Interviewer: The target is the FKBP-type domain of FKBP16-3, a chloroplast peptidyl-prolyl cis-trans isomerase from Arabidopsis thaliana: GFQVAANYVAMVPSGQIFDSSLEKGLPYLFRVGSGQVIKGLDEGILSMKAGGKRRLYIPGPLAFPKGLVSAPGRPRVAPNSPVIFDVSLEFIP

The starting binder is a nanobody: QLQLVESGGGLVQAGGSMRLSCAASRNISGNEMGWHRQAPGKQRELVAKILDDITMYADSVKGRFTISRDNTKNTVYLQMNSLKVEDTAVYYCAAHVLELAMDYWGQGTQVTVSS

The predicted pose of the binder on its target:
């Protein structure tokens, strides 16, 4: 797996945000293919080019099969719920 | 549960240096680690983050601050050089576990830079 920096906003089907790098002011860092992110994001990034932007519609089995317990103020993600990621793939040298 | 404990804060004169430490209760390799700060009356802001050997910094601290880690001690460091009065804040260690969409926070350590 190679390292990437990506900005993304992660949403439940209603459009409510459960995770966002934009709120933090710097892209998220992770290694693709290493289990650091959900499977659907790993797979979706493999087809993207650096500098690319894409909305990923991730089916439940590739997202949070057991659901996601959210912190206060964030929506719950139901088990096997599909999710949506708006991803902007950045460069890291 | 992941617990994070900061140390190393205190009083320092402008132009000085200080090193903050963040001890984690378990192995943090593979997790995005970072430092945030909150100045009086301001919102908390991200200062620096690290995953493996890759680092990113807020523009306001580039060239002055260095984030690093020691995986054998499950510890993340923030070396702060050329400190300015504007760096005065409570500094928080944070971890973001991407596959859980969860942030874990330390209790914070005060850094006060006097002129």

Where do they meet?

Designer: Mainly along the target's Y28 to R31 strand, flanked by loops carrying L26 and P27 on one side and Q36 and V37 on the other. With chains numbered sequentially, not by an antibody scheme, binder E32 in CDR1 hydrogen-bonds to the backbone of target L29, and CDR2 covers that leucine's side chain. CDR3 reaches from target V37 across to the charged D19 and K24. All the structures are predictions, and each effect on binding is computed from them rather than measured.

Interviewer: The first trial swaps E to K at position 99, in CDR3. What happens?

Designer: It scores above the starting design and becomes the parent, the best design so far, on which the next swap is made. Both residues rest against target V37 and form a main-chain hydrogen bond with the backbone of target Q36. Those unchanged contacts don't explain the gain, though binder L98 now also reaches target Y8.

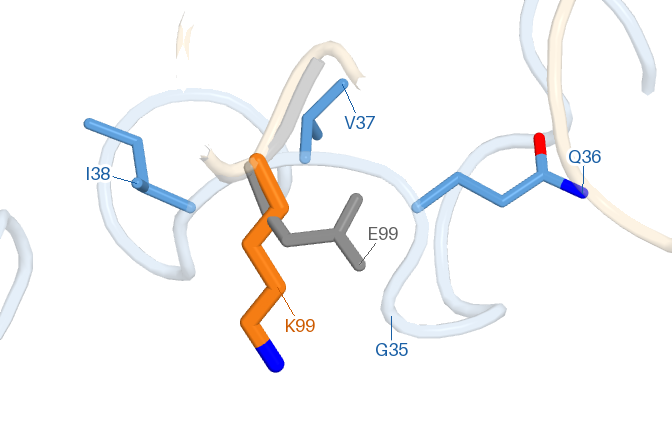
E to K at position 99, with the old side chain gray, the new one orange, and target G35, Q36, V37 and I38 blue. Dashes in these pictures mark polar contacts in a single prediction; only those that persist from model to model count as bonds in the text.

Interviewer: What about E to D at position 32?

Designer: That scores far below the parent. Binder E32 lies against target Y28 and bonds to the L29 backbone, whereas the aspartate version has no reliable predicted placement. Aspartate keeps the charge but is one carbon shorter, so reach may matter here.

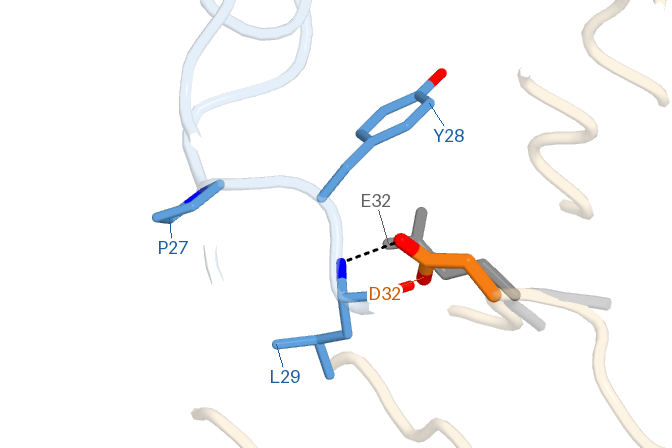
E to D at position 32, beside target P27, Y28 and L29.

Interviewer: And K to M at position 99?

Designer: The design scores far below the parent, so lysine stays. K99 has the backbone bond to target Q36 and the contact with V37, but with methionine the complex cannot be modelled with confidence. Since glutamate and lysine both support those contacts, this position may prefer a charged, water-friendly side chain.

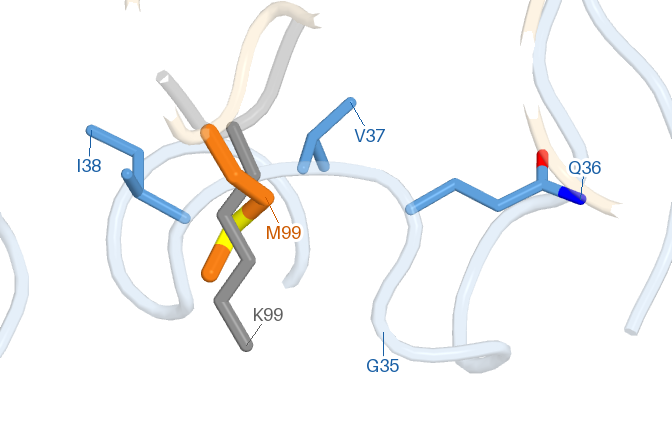
K to M at position 99, near target G35 through I38.

Interviewer: Next door, how does L to R at position 98 fare?

Designer: It scores below the parent. Leucine sits among target Y8, Y28, F30 and V37. Arginine keeps Y28 and V37 and adds a hydrogen bond to the target's L29 backbone, but gives up Y8 and F30. Binder E32 also loses its packing with target Y28, and binder K99 its bond to Q36. A long, charged side chain may fit this largely nonpolar patch poorly and unsettle its neighbours.

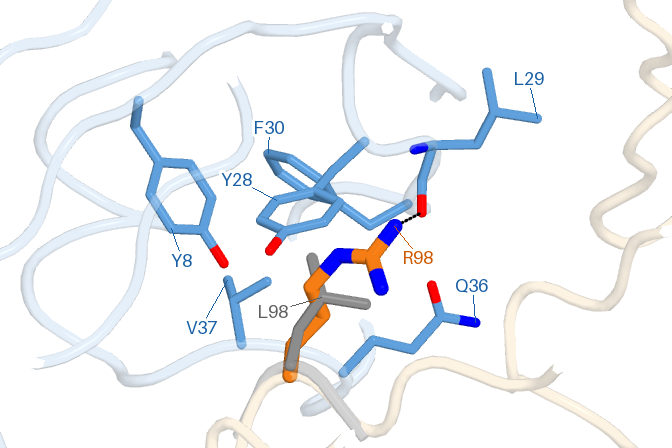
L to R at position 98, among target Y8, Y28, L29, F30 and V37.

Interviewer: What does E to L at position 32 do?

Designer: This swap scores far below the parent and yields no trustworthy structure. Leucine could in principle lie against target Y28, but its side chain cannot replace glutamate's hydrogen bond to the L29 backbone. Taken with the aspartate trial, that suggests a need for both length and a polar tip.

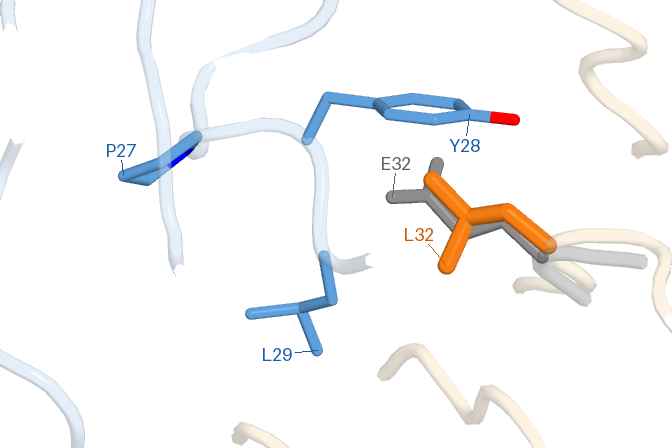
E to L at position 32, with target P27, Y28 and L29.

Interviewer: Also in CDR1, what comes of G to D at position 30?

Designer: It scores above the parent and is carried forward. Glycine only grazes target Q36. Aspartate forms a salt bridge with target R31, and a backbone hydrogen bond links it to Q36. Binder E32 gains packing with target L29, although binder H96 loses its bond to D19 and its contacts with Y28. The new charge pair plausibly helps outweigh those losses.

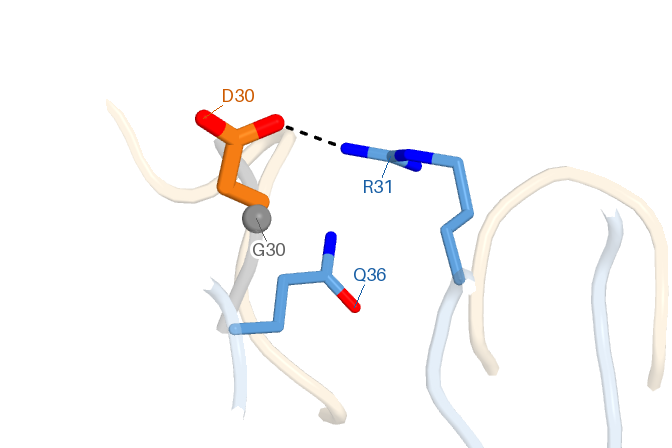
G to D at position 30, beside target R31 and Q36.

Interviewer: The next trial combines S to Y at position 29 with M to L at position 56. The result?

Designer: Together they score above the parent, and both are kept. In CDR1, serine hardly meets target R31, while tyrosine leans against it and has a backbone hydrogen bond to it. In CDR2, leucine retains methionine's contacts with target P27, L29 and P93 and adds L26, all nonpolar partners. Binder H96 also regains target Y28, and binder L98 picks up Y8. The credit can't be assigned to either swap alone.

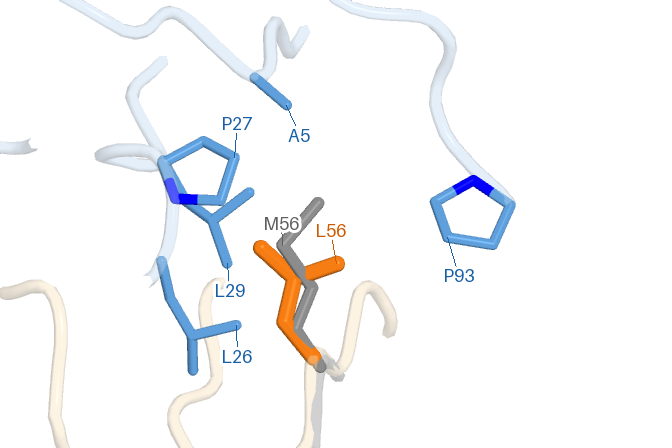
M to L at position 56, among target L26, P27, L29 and P93.

Interviewer: What about D to G at position 30 with L to A at position 98?

Designer: That pair scores below the parent. Glycine gives up the salt bridge to target R31 and the bond to Q36. Alanine only brushes the aromatic and aliphatic patch that leucine occupies. Binder Y29 and D52 also lose hydrogen bonds, to target R31 and Q3 respectively, despite some gains in CDR3. Undoing the helpful aspartate probably costs something, but alanine's share isn't isolated.

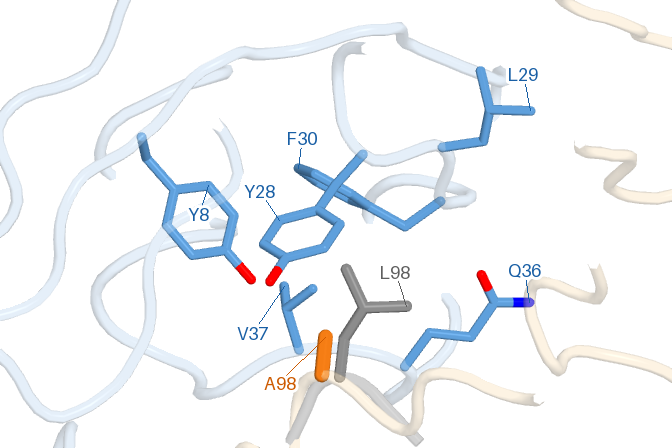
L to A at position 98, with target Y8, Y28, F30, Q36 and V37.

Interviewer: And L to N at position 98 alone?

Designer: It scores about level with the parent, which stays as it is. Asparagine keeps target F30 and V37, loses Y28, and hydrogen-bonds to Y8 where leucine simply rests on it. A polar bond may compensate for the lost packing, so this position apparently needn't be purely hydrophobic.

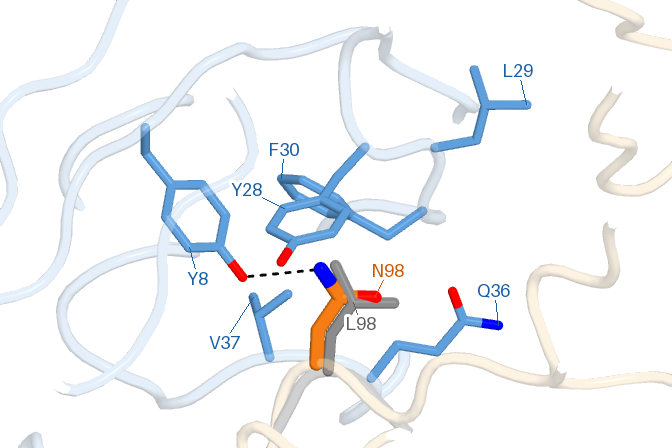
L to N at position 98, among target Y8, Y28, F30 and V37.

Interviewer: Back in CDR2, how does L to F at position 56 turn out?

Designer: Phenylalanine scores below the parent. It keeps target L26, P27 and L29 but trades P93 for A5. Binder K49 and H96 gain hydrogen bonds, yet binder L98 loses target F30 and binder K99 loses its bond to Q36. The larger ring may shift the nanobody enough to disturb that part of CDR3.

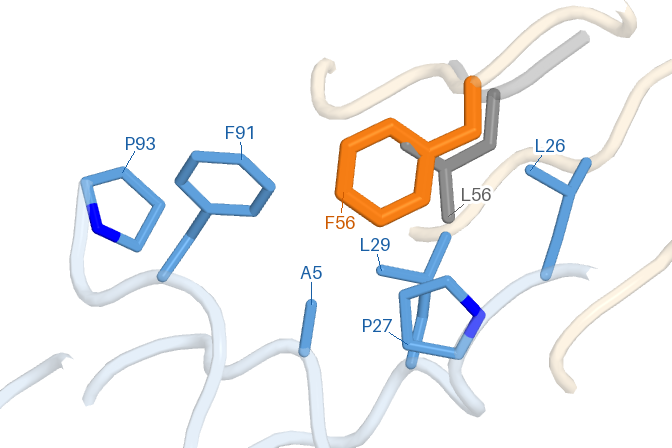
L to F at position 56, near target A5, L26, P27, L29 and P93.

Interviewer: What happens with L to H at position 98?

Designer: This one scores above the parent and replaces it. Histidine loses target Y8 but keeps Y28, F30 and V37, and adds a hydrogen bond to the L29 backbone. Binder H96 regains its bond to target D19 and binder A101 meets F18, while binder K99 slips off V37. Arginine also bonds to that backbone, so the likely advantage is a compact ring that does so while staying against F30.

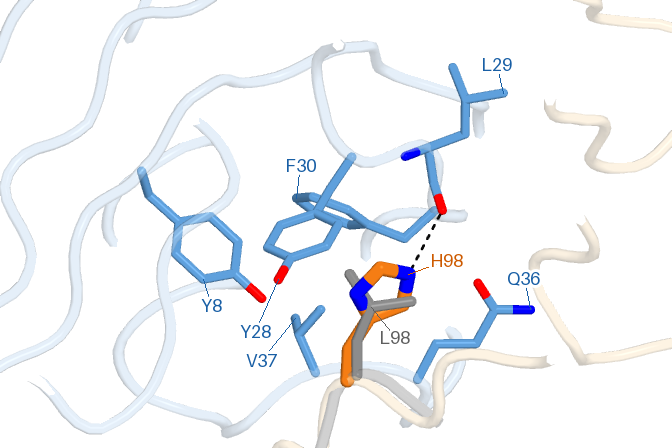
L to H at position 98, among target Y28, L29, F30 and V37.

Interviewer: And H to R at position 96?

Designer: The swap scores far below the parent. Binder H96 hydrogen-bonds to both target D19 and K24 while resting on Y28. Arginine keeps Y28 and makes a salt bridge with D19, but brings positive charge close to K24. That repulsion may outweigh the bridge, whereas a neutral histidine can serve both partners. Binder A101 also loses target F18.

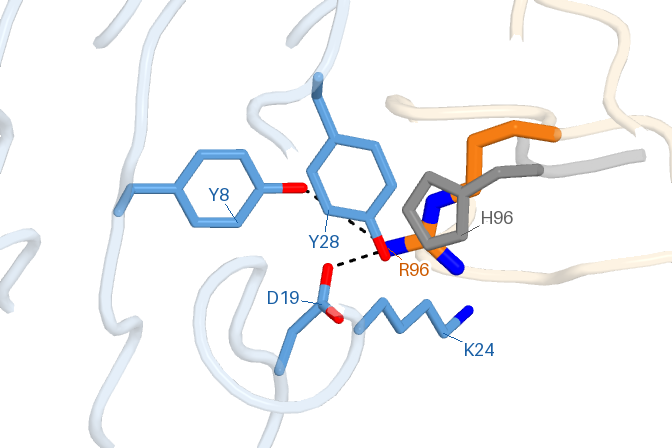
H to R at position 96, beside target D19, K24 and Y28.

Interviewer: How about L to P at position 100?

Designer: It scores far below the parent. Leucine only skims target L68, while proline sits against it. Binder K99 gains target V37 and I38, and binder A101 loses F18. These contacts don't explain so large a drop, though proline may restrict the shape of CDR3.

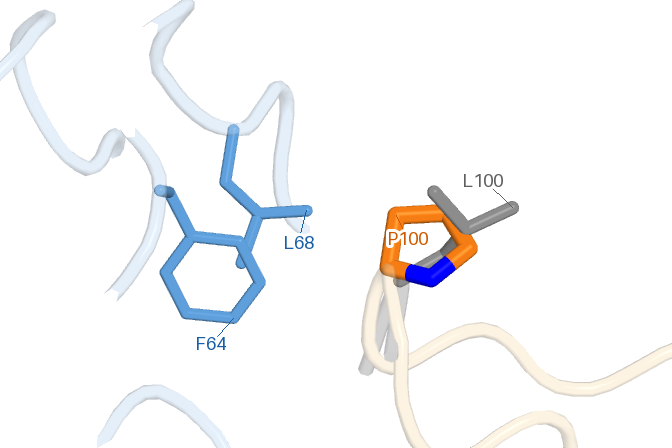
L to P at position 100, near target F64 and L68.

Interviewer: Next come T to I at position 55 and H to I at position 96. What do they do?

Designer: The combination scores far below the parent. In CDR2, position 55 goes from a faint touch on target P93 to no consistent contact. Isoleucine at 96 still meets target Y28, but cannot hydrogen-bond to D19 or K24. Binder L46 and A101 also come away from target K24 and F18. Losing the histidine looks the likelier cause, but this trial can't separate the swaps.

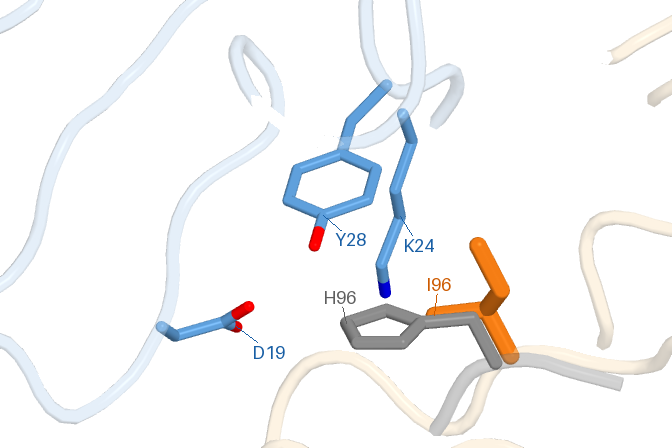
H to I at position 96, with target D19, K24 and Y28.

Interviewer: What about D to A at position 103?

Designer: Alanine scores far below the parent. Binder D103, late in CDR3, forms a salt bridge with target K24, and the variant has no dependable predicted arrangement. That charge pair probably helps anchor the loop.

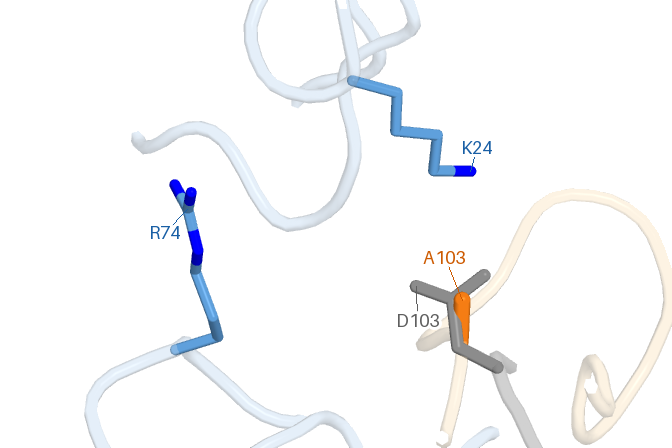
D to A at position 103, near target K24 and R74.

Interviewer: And A to P at position 101 with D to F at position 103?

Designer: They score below the parent. Proline keeps target D19 and gains L68, but loses alanine's contact with F18 and backbone bond to R74. Phenylalanine scarcely reaches target K24, so the salt bridge is gone, and binder H96 loses its bond to D19. New contacts elsewhere, with target R31, G35 and Q36, may explain why the drop is smaller than with alanine at 103, but each swap's role is unresolved.

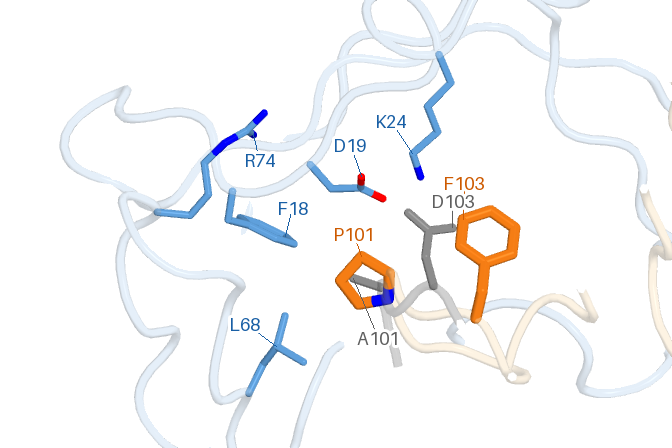
A to P at position 101 and D to F at position 103, with target F18, D19, K24, L68 and R74.

Interviewer: What does I to V at position 50 change?

Designer: It scores roughly even with the parent, and isoleucine stays. Both versions of this CDR2 residue make only glancing contact with target L29, so trimming a carbon probably leaves the interface much as it is.

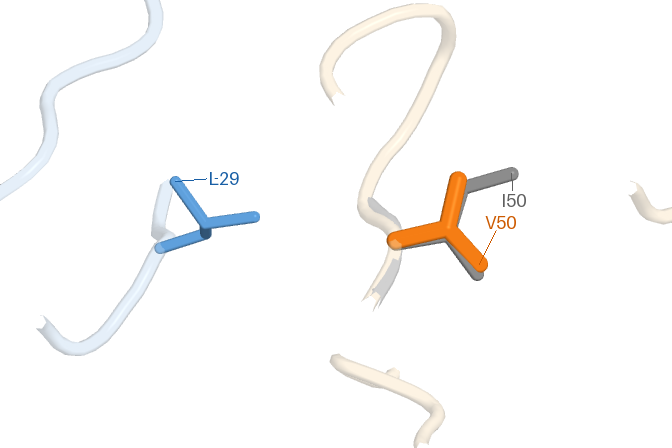
I to V at position 50, beside target L29.

Interviewer: And L to W at position 56?

Designer: Tryptophan scores far below the parent. Leucine here lies against target P27, L29 and P93, whereas tryptophan meets only L26, and the binder's framework residue L46 loses target K24. Alongside the phenylalanine result, this suggests limited room, with a larger ring costing more.

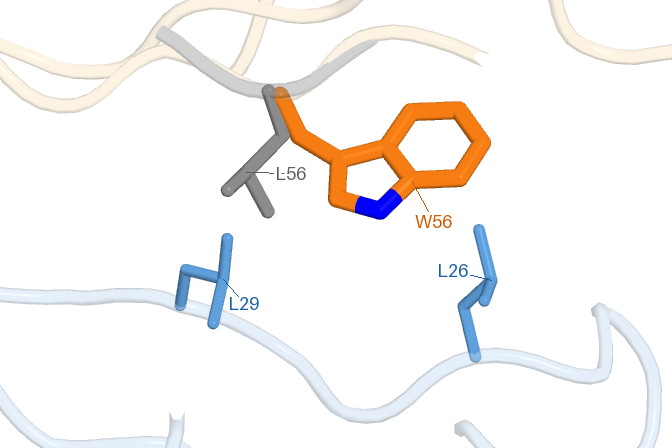
L to W at position 56, with the old binder laid onto the new pose, near target L26 and L29.

Interviewer: Which design is best overall?

Designer: The one with S to Y at position 29, G to D at 30, M to L at 56, L to H at 98 and E to K at 99. It scores far above the start, and its interface is predicted with confidence. Its sequence is: QLQLVESGGGLVQAGGSMRLSCAASRNIYDNEMGWHRQAPGKQRELVAKILDDITLYADSVKGRFTISRDNTKNTVYLQMNSLKVEDTAVYYCAAHVHKLAMDYWGQGTQVTVSS

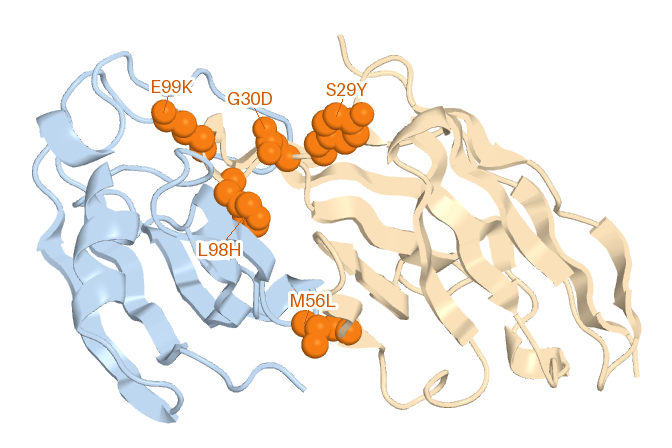
The final complex, with the target pale blue, the binder pale orange, and side chains that differ from the start as orange spheres.

Interviewer: So what does this target want from a binder?

Designer: The predictions favor side chains that pack around its central strand while hydrogen-bonding to the L29 backbone, as binder E32 and H98 do. They favor acids opposite its basic residues, with binder D30 facing target R31 and binder D103 facing K24, and histidine at 96 to span target D19 and K24. Position 56 suits a medium-sized aliphatic residue, here leucine accompanied by tyrosine at 29, and lysine does best of those tried at 99. They argue against shortening E32 or making it nonpolar, aromatic rings at 56, arginine at 96 or 98, methionine at 99, proline at 100, and removing the acid at 103.